# Side-chain replacements in a nanobody against guanine deaminase

The target, guanine deaminase: MNKKNHEEFMKRAIALSRKASIEEKTGGVFGAVIVKDGKIIAEGYNQVLKHNDPTWHAEMHAIREACKKLGKPHLEGCDLYTSAECCPMCLSAAYWAHIDHIYYAATTHDALKYGNFADVDILEEIRKEPSERKISFTEIMRPQAVEVWKEFAEMPNKAFY

The starting nanobody, numbered sequentially along the chain: QLQLVESGGGLVQAGGSMRLSCAASGTNDEYIMGWHRQAPGKQRELVAKIFRKETVLDDSVKGRFTISRDNTKNTVYLQMNSLKVEDTAVYYCAASPGIFGPESYWGQGTQVTVSS

All structures and binding effects here are computed predictions, and measurements could tell a different story.

1. Changing nanobody glutamate 54 to arginine and valine 56 to threonine, both in CDR2, is predicted to weaken binding. Val56 rests against target Leu112 and Lys113, while Glu54 only grazes target His109 and Leu112. The mutant cannot be placed reliably, but a hydroxyl may suit this helical patch less well than a methyl, and arginine may be repelled by Lys113. The starting design remains the template, the best design so far.

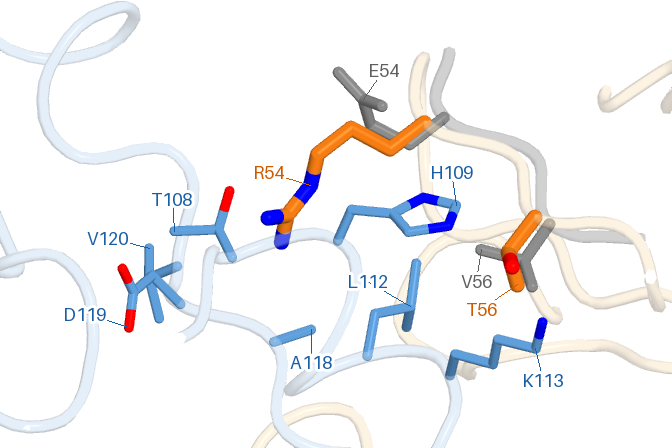
Glutamate 54 to arginine and valine 56 to threonine, with old side chains gray, new ones orange, and target residues, including His109, Leu112 and Lys113, blue. Each close-up shows one of several predicted models, with close polar atoms joined by dashes; some don't hold up in repeat predictions, and the text doesn't count them.

2. With serine 96 to arginine in CDR3, predicted affinity decreases. The small serine sits against target Asn116. No dependable pose emerges for the mutant, so I can only infer that arginine is too bulky for that space.

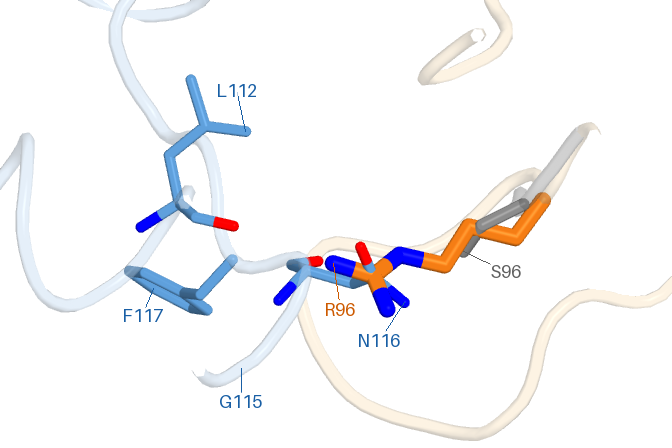
Serine 96 to arginine, overlaid on the template's pose, near target Gly115, Asn116 and Phe117.

3. Two CDR3 replacements, phenylalanine 100 to asparagine and glutamate 103 to asparagine, make the modelled interaction weaker. Phe100 nestles among target loop residues Gly28, Phe30, Gly115 and Phe117, and Glu103 hydrogen-bonds to target Asn116. The new contacts are uncertain. A small amide probably cannot fill in for the ring, though losing the carboxylate may matter too.

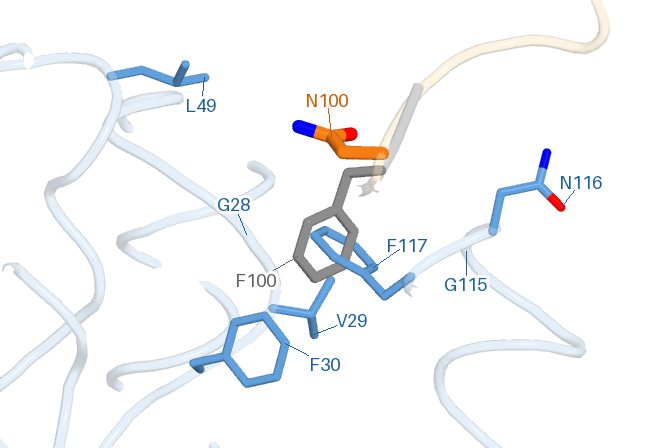
Phenylalanine 100 to asparagine among target Gly28, Phe30, Gly115 and Phe117.

4. A mutant combining glutamate 30 to leucine in CDR1 with serine 96 to asparagine and glycine 101 to leucine in CDR3 is less likely to bind, by the model. Leucine cannot keep the salt bridge from Glu30 to target Lys134. Ser96 and the Gly101 backbone both meet target Asn116, which larger residues might crowd. Without a reliable pose, the cause stays open.

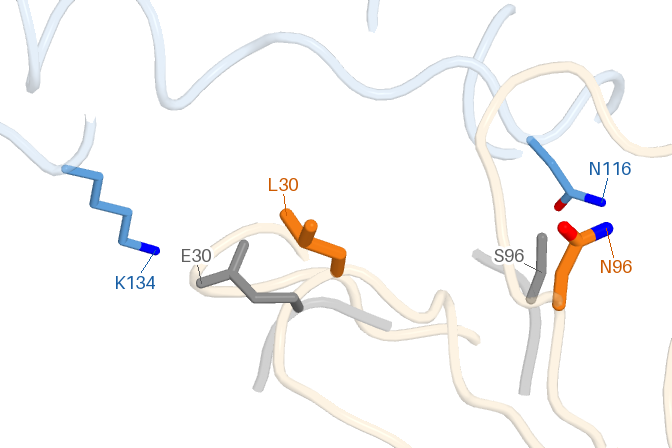
Glutamate 30 to leucine and serine 96 to asparagine, with target Asn116 and Lys134.

5. Taking valine 56 to tryptophan and phenylalanine 100 to tryptophan lowers predicted affinity. Both original side chains already lie against the target, Val56 on the helix and Phe100 among the loops. The mutant's position is unresolved, but since tryptophan is also hydrophobic, I suspect excess size at one or both sites.

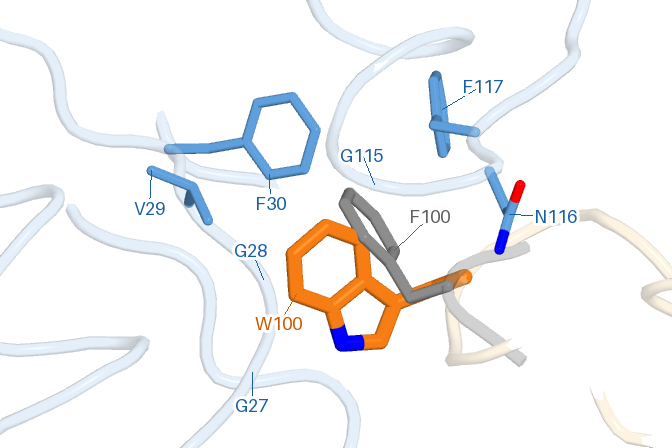
Phenylalanine 100 to tryptophan beside target Gly28, Phe30 and Phe117.

6. Arginine 52 to lysine in CDR2, with phenylalanine 100 to arginine and serine 104 to glutamate in CDR3, is predicted to weaken binding. Arg52 pairs with target Asp121, whereas Ser104 has no lasting contact. The model finds no convincing arrangement. Putting a charge in the largely nonpolar site of Phe100 is a plausible cause, although that replacement is not tested alone.

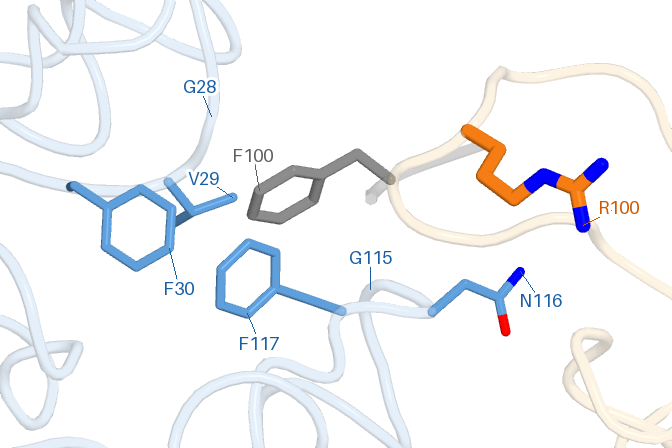
Phenylalanine 100 to arginine, superimposed on the template's pose, with target Gly28, Phe30 and Phe117.

7. Pairing arginine 52 to lysine with serine 96 to alanine leaves predicted affinity about the same. Lys52 gives up arginine's salt bridge and packing with target Asp121, and stays near the like charge of target Lys134. Ala96 touches target Asn116 as serine does. Either both replacements are nearly neutral or their effects cancel, and the template is unchanged.

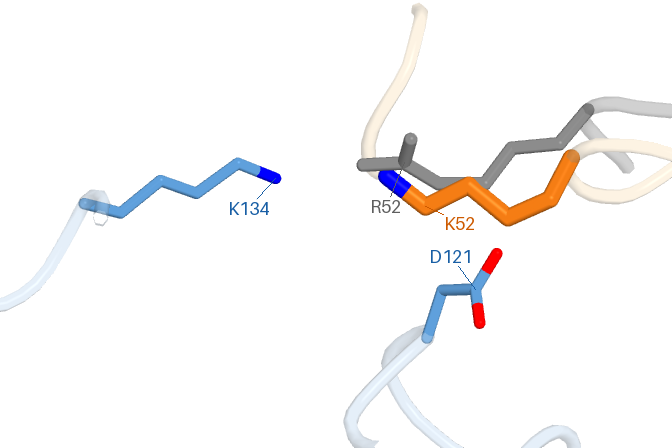
Arginine 52 to lysine near target Asp121 and Lys134.

8. The modelled interaction gets weaker with isoleucine 32 to proline, phenylalanine 51 to methionine and glycine 101 to proline, one in each CDR. Ile32 leans on target Leu112 and Asn116, Phe51 on target Ala118, and the Gly101 backbone hydrogen-bonds to Asn116. Proline restricts the backbone and lacks an amide hydrogen, so it could disturb this arrangement, but there is no trustworthy pose to confirm that.

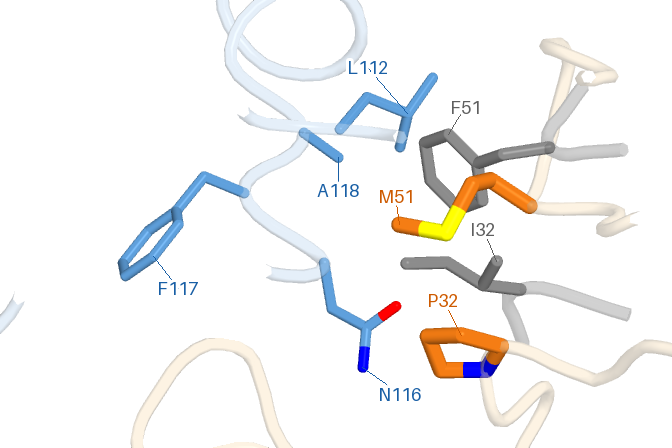
Phenylalanine 51 to methionine and isoleucine 32 to proline, with target Leu112, Asn116 and Ala118.

9. Lysine 49 to glutamine in CDR2, plus isoleucine 99 to tryptophan and phenylalanine 100 to threonine in CDR3, makes the nanobody less likely to bind, by the model. Lys49 hydrogen-bonds to target Asn116 and to the backbone of target Leu112 and Lys113. Shorter, neutral glutamine may not sustain that network, and the Phe100 ring is gone too. The mutant has no clear placement, and these effects cannot be separated from the added bulk at 99.

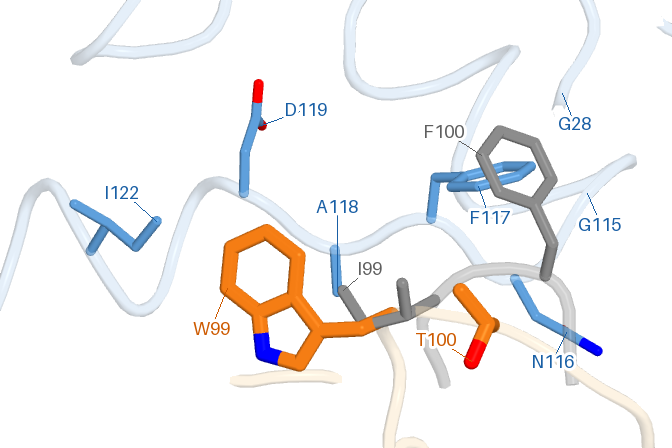
Phenylalanine 100 to threonine and isoleucine 99 to tryptophan near target Asn116, Phe117 and Ala118.

10. Predicted affinity decreases on changing lysine 49 to histidine and glutamate 54 to asparagine. Glu54 hardly reaches the target, so suspicion falls on Lys49, whose flexible, charged tip suits the backbone carbonyls of the target helix. Histidine probably lacks the reach, although its contacts cannot be assigned.

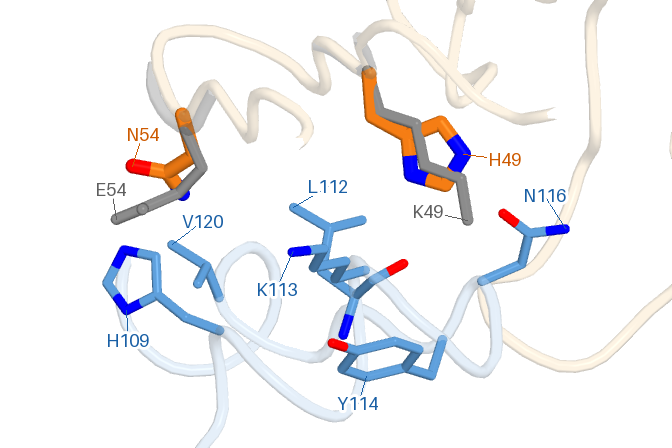
Lysine 49 to histidine and glutamate 54 to asparagine, overlaid on the template's pose, with target His109, Leu112, Lys113 and Asn116.

11. Together, glutamate 54 to histidine, phenylalanine 100 to histidine and proline 102 to serine are predicted to weaken binding. Glu54 is peripheral, and Pro102 in CDR3 only brushes target Asn116. The mutant's geometry is uncertain, but a smaller, more polar ring at 100 may be a poorer partner for target Phe30 and Phe117. Losing proline could also loosen the loop.

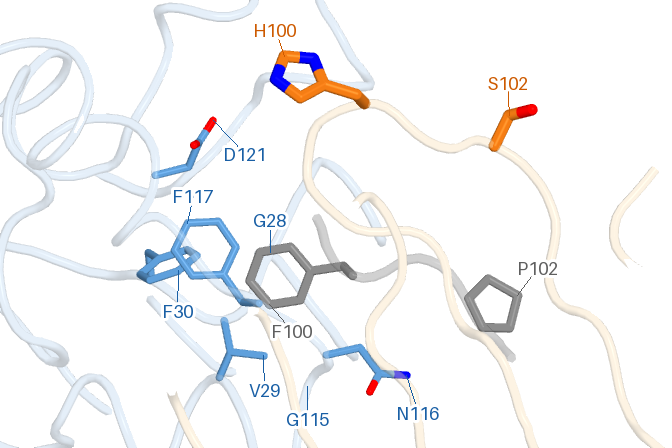
Phenylalanine 100 to histidine and proline 102 to serine, set on the template's pose, near target Phe30, Asn116 and Phe117.

12. Arginine 52 to histidine with glutamate 103 to proline gives a weaker modelled interaction. Mostly neutral histidine is unlikely to keep the salt bridge to target Asp121, and proline cannot reproduce the glutamate's hydrogen bond to target Asn116. No firm pose is available, but since mutant 7 tolerates losing that salt bridge, position 103 seems the likelier cause.

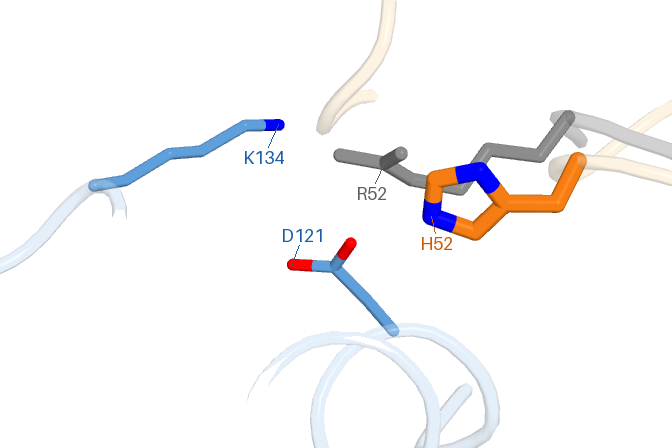
Arginine 52 to histidine beside target Asp121 and Lys134.

13. The single replacement of isoleucine 99 to asparagine is predicted to strengthen binding. Both residues make the same main-chain hydrogen bond with target Asn116, and nanobody Lys49 loses its packing against target Lys113, so the contacts do not explain the gain. Asparagine may simply favor the shape of this part of CDR3. This mutant becomes the template.

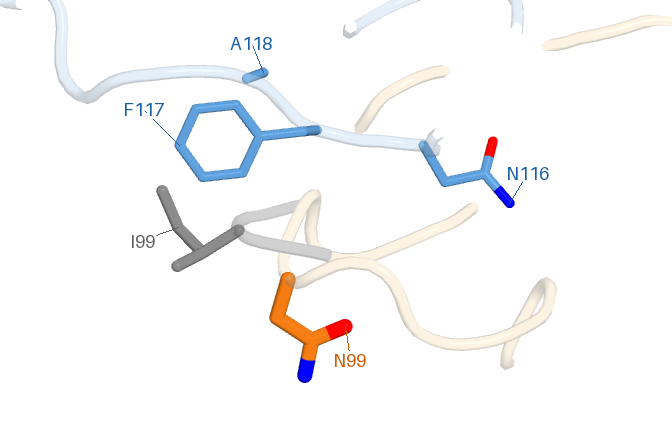
Isoleucine 99 to asparagine alongside target Asn116, Phe117 and Ala118.

14. With lysine 49 to tyrosine and glycine 98 to tyrosine, predicted affinity decreases sharply. In the template, Gly98 of CDR3 makes a main-chain hydrogen bond with target Ala118, and Lys49 links the target helix to Asn116. The mutant cannot be positioned with confidence, but large rings could obstruct both close approaches. Neither replacement is kept.

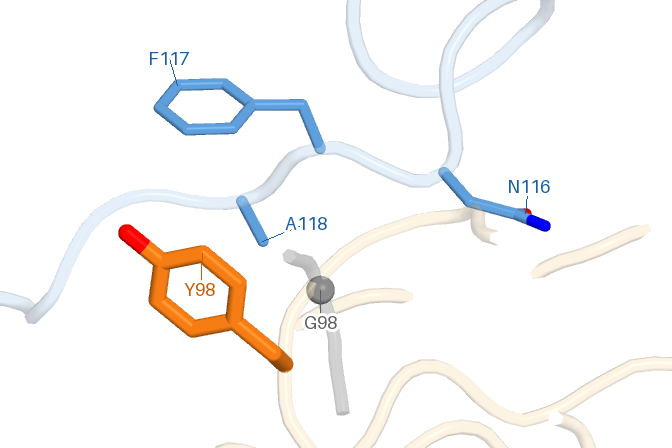
Glycine 98 to tyrosine, superimposed on the template's pose, with target Asn116, Phe117 and Ala118.

15. The modelled interaction gets stronger with glutamate 54 to leucine and leucine 57 to tyrosine in CDR2, plus serine 96 to alanine. In this template Glu54 lies against target Leu112, and leucine keeps that contact with what is probably a better-matched, nonpolar side chain. Tyr57 hydrogen-bonds through its backbone to target Lys113, which Leu57 only skims, and Ala96 sits more snugly against target Asn116. Meanwhile, nanobody Phe51 and Arg52 lose their packing against target Leu112 and Asp121, respectively. No replacement can take sole credit, and all three join the template.

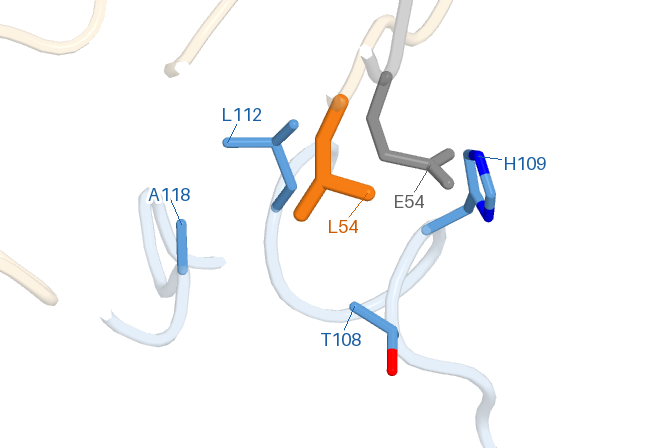
Glutamate 54 to leucine near target Thr108, His109 and Leu112.

16. Changing glutamate 30 to aspartate and arginine 52 to lysine increases predicted affinity. Glu30 has no persistent contact in this template, whereas Asp30 forms a salt bridge with target Lys134. Lys52 remains near that positive charge but now lies along target Val120 and Asp121, and nanobody Phe51 regains target Leu112. Lysine brings no net gain in mutant 7, so the benefit may come from aspartate or depend on the changed surroundings. Both replacements are kept.

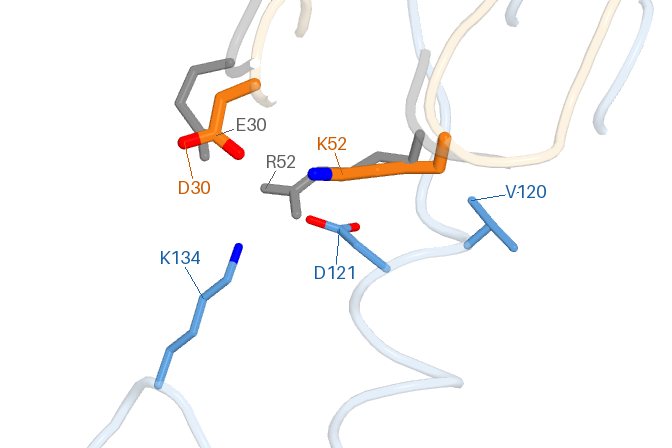
Arginine 52 to lysine and glutamate 30 to aspartate, with target Val120, Asp121 and Lys134.

Mutant 16 is the best design overall, carrying Asp30, Lys52, Leu54, Tyr57, Ala96 and Asn99. By the model it is far more likely to bind than the starting nanobody, although confidence in its interface is only moderate.

Its sequence: QLQLVESGGGLVQAGGSMRLSCAASGTNDDYIMGWHRQAPGKQRELVAKIFKKLTVYDDSVKGRFTISRDNTKNTVYLQMNSLKVEDTAVYYCAAAPGNFGPESYWGQGTQVTVSS

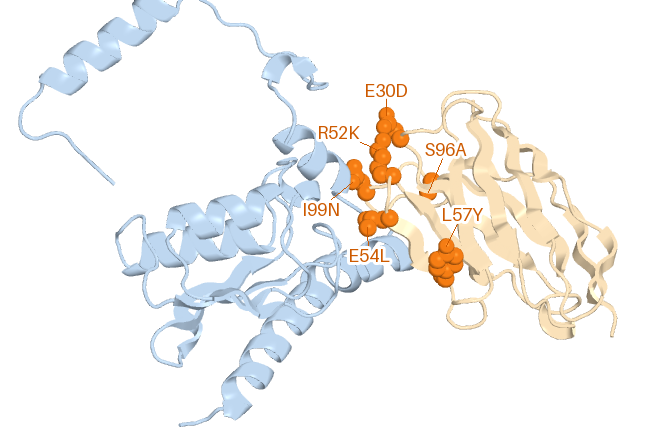
The whole final complex, with the target pale blue, the nanobody pale orange and side chains that differ from the start as orange spheres.

The predictions favor a binder that surrounds target Asn116 with hydrogen bonds, from nanobody Lys49, Glu103 and the backbone of residues 99 to 101, while seating Phe100 among target Gly28, Phe30, Gly115 and Phe117. Every mutant that replaces Lys49, Phe100, Gly101 or Glu103 fares worse, though always alongside other replacements. Nearby, the model prefers a small residue at nanobody position 96 and asparagine at 99, the only gain traced to a single replacement.

Along target His109, Leu112, Lys113 and Val120, the favored surface is nonpolar, supplied by nanobody Ile32, Phe51, Leu54, Val56 and framework Leu46. Target Lys134 appears to suit an acidic partner at nanobody position 30, best modelled as aspartate together with lysine at 52. The predictions argue against bulk at nanobody positions 96, 98 and 101, new prolines around target Asn116, and trading Phe100 for a polar, charged or larger side chain.